Side chains at an antibody interface with a Chondromyces STAS/SEC14 protein

The surface covered by this antibody Fv was mostly helical, with acidic side chains set among methionines and small residues. It belongs to a STAS/SEC14 domain-containing protein from Chondromyces, possibly shown here as a single domain. All structures and effects on binding were computed predictions, and none was measured.

Target: MTGSPRPITTVRIGLHSLTLEQPDIIVSRANGGFSEPEMMALLMTVAEWVGMHGRLFWIADISRIGPICPEARRATAGIGKRTGISGCAIFGGSFQQRLITTLTVTAAKLLRTQELAPITYVPTEADARLWVSDLRNRLDLELHRASA

Starting Fv: VH: QVQLTESGPGLVAPSQSLSITCTVSGFSLNRLGVHWVRQPPGKGLEWLVVIWSNGNTDYNSALKSRLSISKDNSKSQVFLKMNSLQTDDTAMYYCARNFTASYWGQGTTLTVSS VL: DIELTQSPATLSVTPGDSVSLSCRASQSVRASLHWYQQKSHESPRLLIKYVTILESGIPSRFSGSGSGTDFTLSINSVETEDFGMYFCQQSKDDPYTFGGGTKLEIK

Modelled complex:
Amino acid sequence: MTGSPRPITTVRIGLHSLTLEQPDIIVSRANGGFSEPEMMALLMTVAEWVGMHGRLFWIADISRIGPICPEARRATAGIGKRTGISGCAIFGGSFQQRLITTLTVTAAKLLRTQELAPITYVPTEADARLWVSDLRNRLDLELHRASA
Amino acid sequence: QVQLTESGPGLVAPSQSLSITCTVSGFSLNRLGVHWVRQPPGKGLEWLVVIWSNGNTDYNSALKSRLSISKDNSKSQVFLKMNSLQTDDTAMYYCARNFTASYWGQGTTLTVSS
Amino acid sequence: DIELTQSPATLSVTPGDSVSLSCRASQSVRASLHWYQQKSHESPRLLIKYVTILESGIPSRFSGSGSGTDFTLSINSVETEDFGMYFCQQSKDDPYTFGGGTKLEIK
């Protein structure tokens, strides 16, 4: 049985890409380091897409991520609006790349008082998609129980 | 597809009030705010006011005494009012979505003339 | 409010010239500086967001640079379709503000 392709929108942010796979998935693919402009553009695009589409899950490919400069790491602290993302699965990357990503996310959490969405690290994109599927199902069940 | 559409009276006499509506589609006013911006003929853009998703507002301080903004989330509409109109309030009035203003309405012309 | 001062007010060029437009902020806007183009009788069109990030569909002859308070929009080899008004805008603090604009016109 053939089905129609899901609508896909891709935005370039320097050498990085951010893709909306409707109905509810964002995929980012890092390529190189992040400058402050790039980090701001990434985070604000995610926030805009959440505003347009509602609940979204973020899958981040950090296989080719480079350094995140201090100004870019601090950019997350300067955002006054929630991104509103419902979960984030990160895959790829070396130990060092995962460590830097973790420190960046942790700094953002320490500087925000808002509830943060679940974050996980997994080996592959397939694993990230399974994790998102499981999370989506759990959240759907919670929403059903809350409305009952 | 994000769309914003302004509607207003077109021609208004001095000292009267402006009331214009921005109708939005493709995003929720519960999640993103809307800005109003005007442009007098042959001149630059002047930011007027924003209403944020949570209902908070910020006004251009020079115009604050004459402006008010409100919204109806269920109707996807944002309402701009400006009192005590003068001829130099003649402009194109735009609504635009917040963050980066990637999406603008086509604008509605207001002429203030006796 | 953060004031944005654009210069020059008018820039007259021949197609094929490369140009730079300046935007200066009254206080740091960090990377929250954006550039718009407006052609006659049209709504503004976002060109560049966050100083350097080209909006989808915008030709690569447009580029942005700068940081803090001093920003530049560059157009490499101006084409006839590029004539019009150019505005900078900051989104660091509410209320958002626009520069006064630079008119790019044919010499």
């Amino acid at each position: 049985m053939t089905g129609s392709p899901r609508p896909i929108t891709t935005v370039r942010i320097g050498l990085h890409s951010l893709t909306l796979e409707q109905p509810d998935i964002i995929v980012s693919r890092a390529n190189g380091g992040f400058s402050e402009p790039e980090m701001m553009a990434l985070l604000m695009t995610v926030a805009e897409w959440v505003g347009m589409h509602g609940r979204l899950f973020w899958i981040a490919d950090i296989s080719r991520i480079g350094p995140i400069c201090p100004e870019a790491r601090r950019a997350t602290a300067g955002i006054g609006k929630r991104t509103g993302i419902s979960g984030c699965a990160i895959f790829g990357g070396s130990f060092q790349q995962r460590l830097i990503t973790t420190l960046t996310v942790t700094a953002a959490k320490l500087l925000r008082t808002q509830e943060l969405a679940p974050i996980t690290y997994v080996p592959t994109e397939a694993d990230a998609r399974l994790w998102v599927s499981d999370l989506r199902n759990r959240l759907d069940l919670e929403l059903h129980r809350a409305s009952a | 597809q994000v769309q914003l559409t302004e509607s207003g009276p077109g021609l208004v006499a001095p000292s009267q009030s402006l009331s214009i509506t921005c109708t939005v589609s493709g995003f929720s006013l519960n999640r993103l705010g809307v800005h109003w911006v005007r442009q007098p003929p042959g001149k630059g853009l002047e930011w007027l006011v924003v209403i944020w998703s949570n209902g908070n507002t910020d006004y251009n301080s020079a115009l604050k005494s004459r402006l008010s903004i409100s919204k109806d989330n269920s109707k996807s509409q944002v309402f701009l009012k400006m009192n005590s109109l003068q001829t130099d309030d003649t402009a194109m009035y735009y609504c635009a979505r917040n963050f980066t203003a990637s999406y603008w309405g086509q604008g509605t012309t207001l002429t203030v003339s006796s | 409010d953060i004031e944005l001062t654009q210069s020059p007010a008018t820039l007259s060029v021949t197609p094929g010239d490369s140009v730079s437009l300046s935007c200066r902020a009254s206080q740091s806007v960090r990377a929250s500086l954006h550039w718009y183009q407006q052609k006659s009788h049209e709504s503004p069109r976002l060109l560049i967001k966050y100083v350097t990030i080209l909006e989808s569909g915008i030709p690569s002859r447009f580029s942005g640079s700068g940081s803090g308070t001093d920003f530049t929009l560059s157009i490499n080899s101006v084409e006839t379709e590029d004539f019009g008004m150019y505005f900078c805008q900051q989104s660091k603090d509410d209320p958002y503000t626009f520069g006064g604009g630079t008119k790019l016109e044919i010499k």

H: and L: mark the antibody's heavy and light chains, and unprefixed residues are the target's. Numbering runs sequentially along each chain. Each variant was made from the baseline, the best design up to that point, and compared with it.

The first variant combined L:Tyr50Phe and L:Ile53Met in CDR-L2. The tyrosine had rested against Pro37, Met40, Ala41 and Met44, and the isoleucine against Ile13, Pro37, Glu38 and Ala41. The calculation strongly disfavored the pair and could not place the Fv reliably. Losing the hydroxyl or swapping a branched side chain for a flexible one may have spoiled the fit.

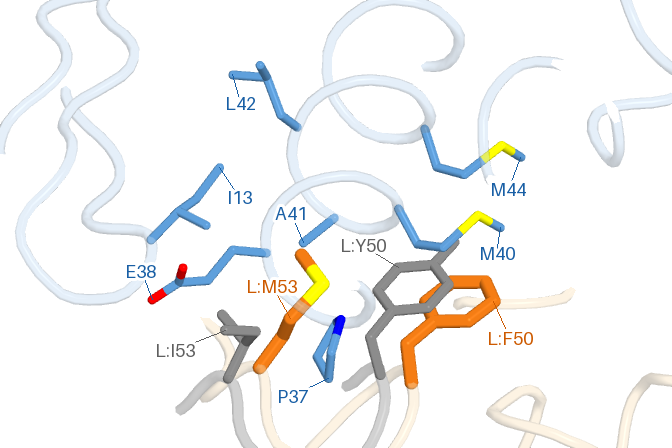
L:Tyr50Phe and L:Ile53Met near Ile13, Pro37, Ala41 and Met44, with old side chains gray, new ones orange and target residues blue. Throughout, dashed lines are the polar contacts of just the one model drawn; the text goes by what most predictions agree on, which may be fewer bonds.

Next came H:Phe27Tyr and H:Thr100Tyr. The phenylalanine had lain against Met52, while the threonine only grazed Glu48. This variant was heavily disfavored, with no dependable binding mode. A hydroxyl near the nonpolar methionine, or a bulky ring in CDR-H3, may have been hard to accommodate.

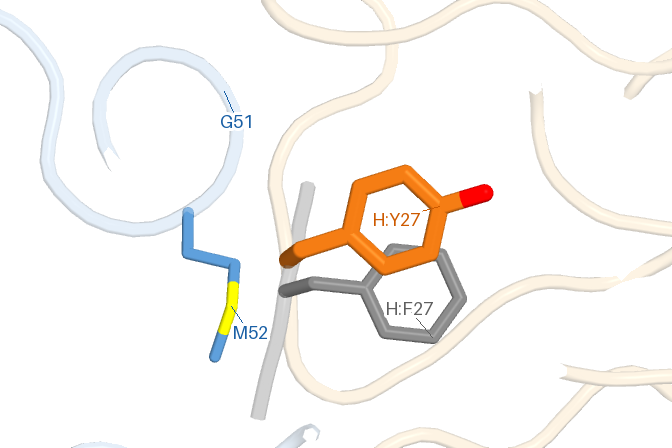
H:Phe27Tyr beside Gly51 and Met52.

H:Asn98Ala changed a residue with no persistent target contact, and its partner L:Tyr50Arg removed the ring covering Pro37 through Met44. The calculation went strongly against them, leaving the docking uncertain. Arginine was plausibly a poor match for that nonpolar patch.

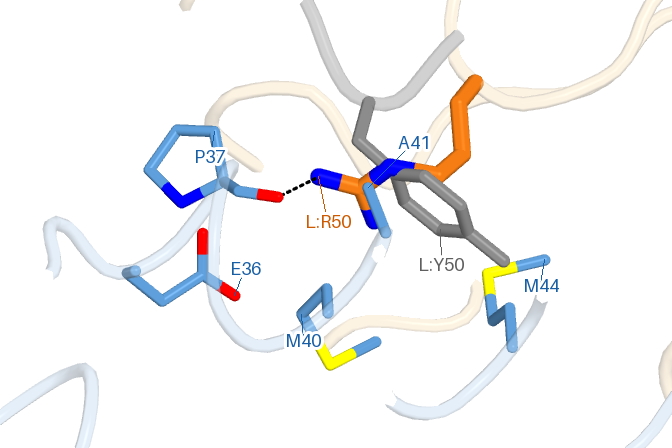
L:Tyr50Arg with Glu36, Pro37, Met40, Ala41 and Met44.

H:Ser28Thr was paired with L:Arg30Ser. The serine had brushed Gly51, and the arginine had formed a salt bridge with Glu36 while sitting near the similarly charged Arg74. The variant was disfavored and had no trustworthy placement. Losing the bridge may have outweighed any relief from repulsion.

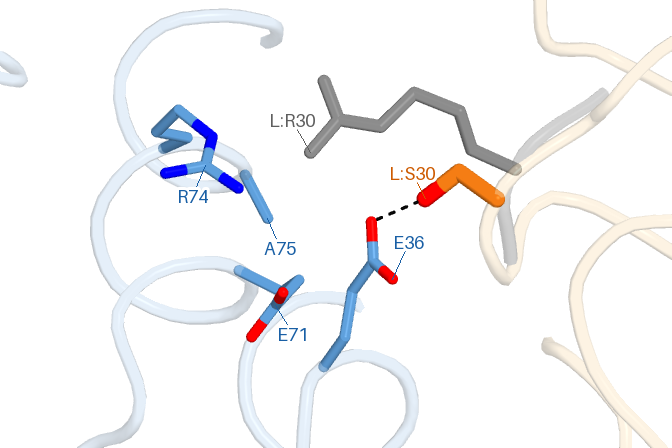
L:Arg30Ser near Glu36, Glu71 and Arg74.

In CDR-H1, H:Arg31Ser and H:Leu32Arg shifted a positive charge along by one position. Both original residues had touched Gly51, and the arginine also reached Gly54. This was disfavored by a wide margin, and no clear pose emerged. Glycines leave backbone exposed for close packing, which the rearranged side chains perhaps could not supply.

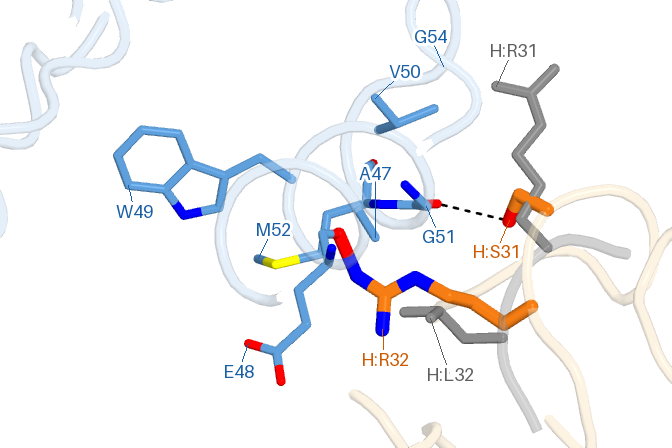
H:Arg31Ser and H:Leu32Arg near Glu48, Gly51 and Gly54.

H:Ala101Met and L:Lys92Arg replaced residues that made no lasting contact with the target. The calculation strongly disfavored them and found no reliable arrangement. The contacts did not explain why.

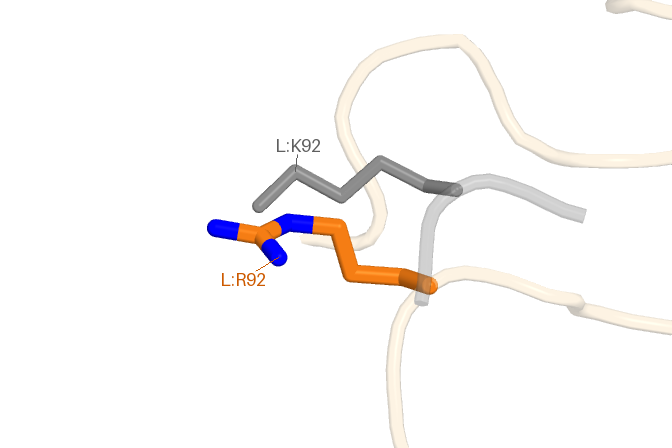
L:Lys92Arg, with no target residue near enough to show.

H:Asn98Gly came with L:Arg30Phe, changing the noncontacting asparagine and the partner of Glu36. This combination was sharply disfavored, without a convincing pose. Phenylalanine cannot form a salt bridge, and glycine may have loosened CDR-H3.

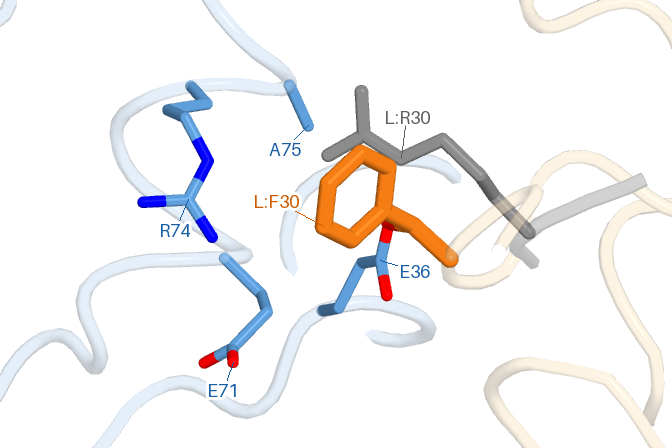
L:Arg30Phe alongside Glu36, Glu71 and Arg74.

H:Arg31Met and H:Trp52Asp altered the side chains lying against Gly51 and Gly54, and against Lys81, respectively. The calculation disfavored them heavily, and the Fv's position was unresolved. Aspartate could in principle pair with lysine, but it offers little of tryptophan's broad surface.

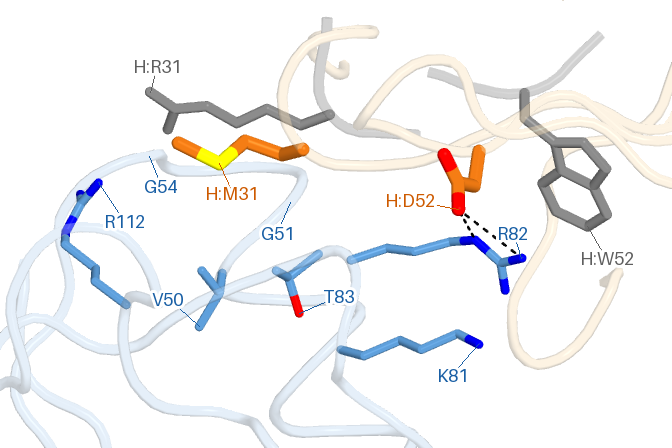
H:Arg31Met and H:Trp52Asp with Gly51, Gly54 and Lys81.

H:Asn98Pro and H:Tyr103Ser changed CDR-H3 residues that had no regular hold on the target. The calculation favored this variant, which became the baseline. Neither new residue made steady contact, but H:Thr100 now packed against Met44 and H:Ala101 against Glu48. Proline restricts the backbone and may have reshaped the loop, although the serine could also have contributed.

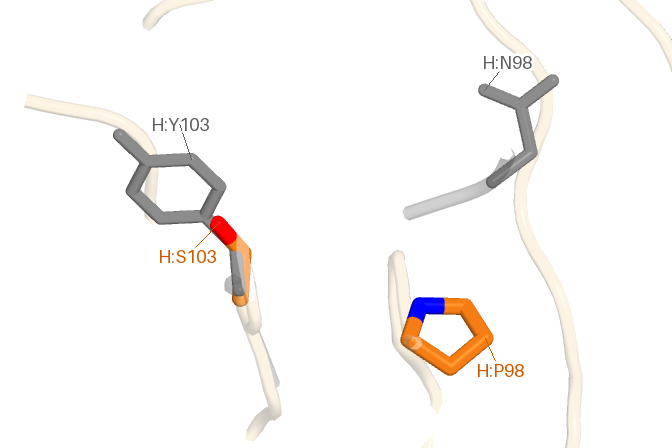
H:Asn98Pro and H:Tyr103Ser, with no target residue within drawing range.

On that background, H:Arg97Lys and L:Ser56Gln replaced the salt-bridge partner of Glu48 and a residue skimming Val11. The pair was disfavored. Lysine kept the bridge and glutamine still skimmed Val11, but H:Thr100 and H:Ala101 lost their packing while H:Phe99 moved against Met44 and Ala47. Arginine's shape, beyond its charge, may have helped position the loop.

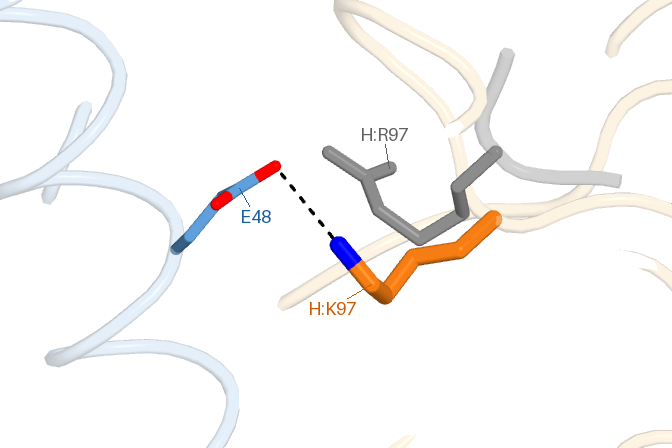
H:Arg97Lys opposite Glu48.

H:Ser53Ala was combined with H:Ser103Tyr, which restored the original tyrosine. Neither serine had consistently touched the target. This variant was favored by the calculation and became the baseline. H:Tyr103 now lay against Met52, H:Ala53 made no steady contact, and H:Thr100 lost a hydrogen bond to Glu48. Aromatic rings suit methionine, so the tyrosine was a plausible contributor, though it was not tested alone.

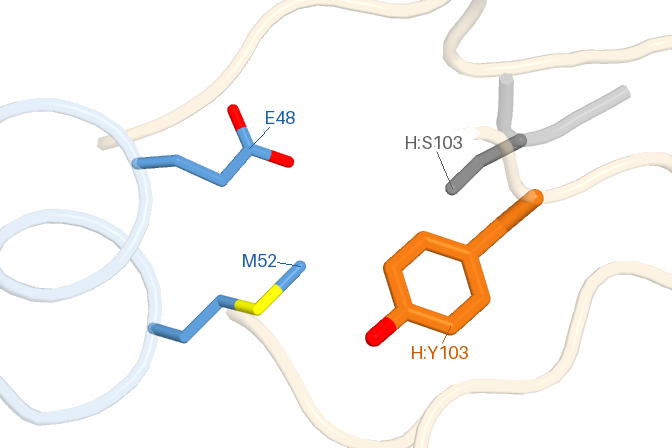
H:Ser103Tyr near Glu48 and Met52.

H:Ala101Tyr enlarged a residue touching Glu48, while L:Ile53Val shortened the one against Ile13, Pro37, Glu38 and Ala41. The calculation was essentially indifferent, so the baseline stayed. Tyrosine reached Glu48, Trp49 and Met52 and hydrogen-bonded to Trp49, whereas valine retained only Ile13 and Ala41. A gain and a loss may have cancelled.

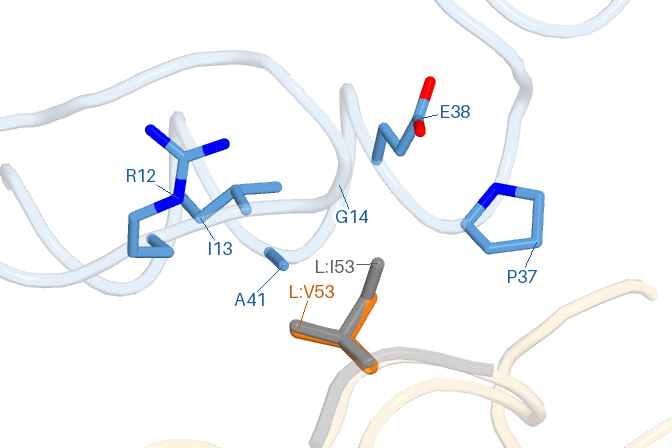
L:Ile53Val with Ile13, Pro37, Glu38 and Ala41.

H:Thr100Val altered the residue against Met44, and L:Lys92Tyr one without stable target contacts. They were strongly disfavored, and no credible pose remained. Valine resembles threonine in shape, so the missing hydroxyl may have mattered, but the light-chain replacement could equally have been responsible.

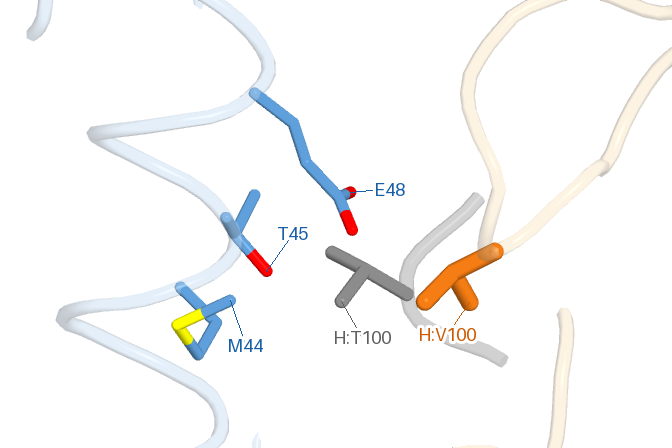
H:Thr100Val near Met44, Thr45 and Glu48.

L:Arg30Lys was tried with L:Ser56Ile. In this baseline the arginine packed against and salt-bridged Glu36 and hydrogen-bonded to the Glu71 backbone, while the serine lightly touched Val11. The calculation came down heavily against the variant. Lysine scarcely reached Glu36, isoleucine met Thr9, and both L:Tyr50 and L:Ile53 lost Pro37. Arginine's longer, forked end probably linked sites that lysine could not.

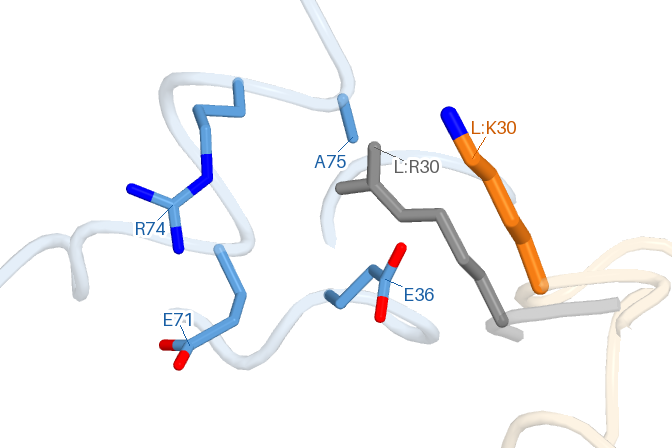
L:Arg30Lys with Glu36, Glu71 and Arg74.

H:Arg31Lys changed the residue spanning Gly51 and Gly54, and H:Asn56Asp one with no sustained contact. This pair was disfavored. Lysine held only Gly51, and aspartate did not engage the target. Reduced coverage of the glycines was a possible cause, as was the added negative charge.

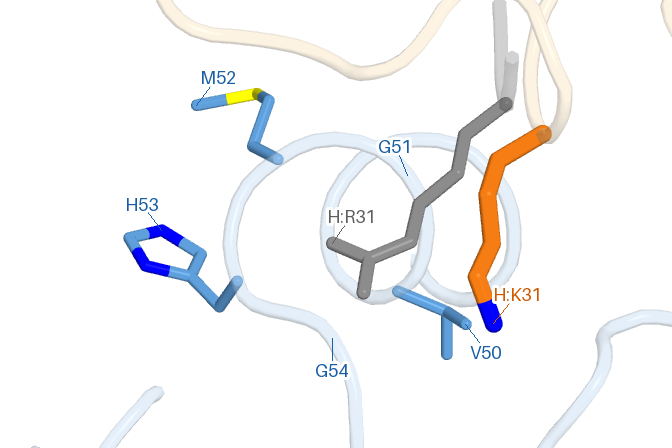
H:Arg31Lys near Gly51, Met52 and Gly54.

H:Gly26Asp and H:Phe27Leu replaced a glycine at the edge of Met52 and the ring packed against it. The calculation strongly disfavored them and gave no secure placement. Leucine may have covered the methionine less well, or aspartate may have strained the loop backbone.

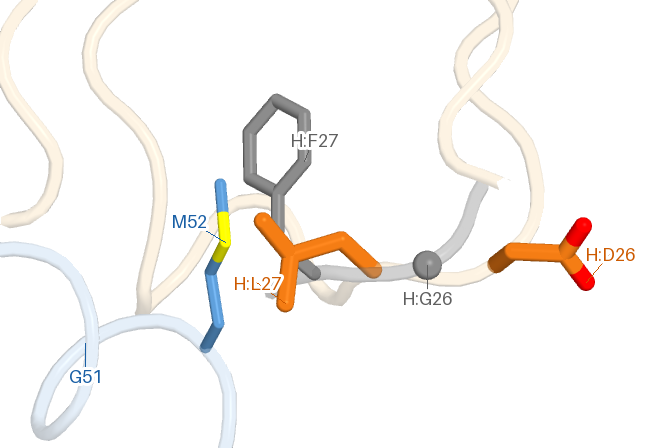
H:Gly26Asp and H:Phe27Leu beside Gly51 and Met52.

The best design overall was therefore the baseline carrying H:Ser53Ala and H:Asn98Pro, with H:Tyr103 restored. The calculation favored it greatly over the start, with moderate confidence in its interface. Neither retained replacement steadily touched the target, suggesting that any benefit was indirect.

Final Fv: VH: QVQLTESGPGLVAPSQSLSITCTVSGFSLNRLGVHWVRQPPGKGLEWLVVIWANGNTDYNSALKSRLSISKDNSKSQVFLKMNSLQTDDTAMYYCARPFTASYWGQGTTLTVSS VL: DIELTQSPATLSVTPGDSVSLSCRASQSVRASLHWYQQKSHESPRLLIKYVTILESGIPSRFSGSGSGTDFTLSINSVETEDFGMYFCQQSKDDPYTFGGGTKLEIK

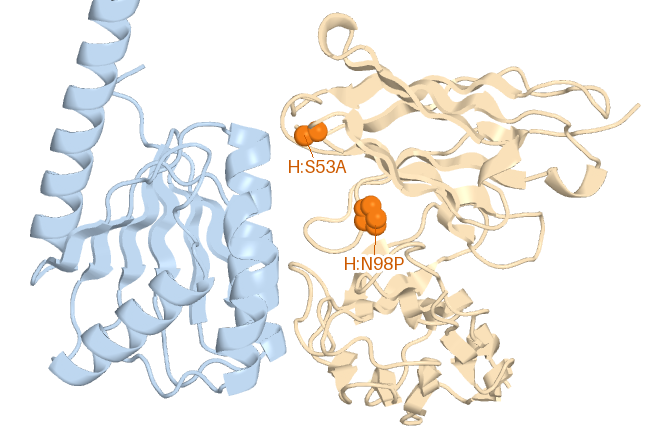
The final complex, with the target pale blue, the binder pale orange and side chains differing from the start as orange spheres.

For this target, the predictions favored arginines at L:30 and H:97 to meet Glu36 and Glu48, and another at H:31 across Gly51 and Gly54, beside H:Leu32. They favored aromatic and branched nonpolar side chains, L:Tyr50 and L:Ile53, over the patch from Pro37 to Met44, and H:Val2, H:Phe27 and H:Tyr103 around Met52. In CDR-H3, the preferred design had H:Pro98, with H:Thr100 against Met44 and H:Ala101 against Glu48, though position 101 also accommodated tyrosine.

The predictions argued against replacing those arginines, even with lysine, and against disturbing L:Tyr50, H:Phe27 or H:Thr100. Because replacements always came in pairs, these preferences remain inferences about individual positions.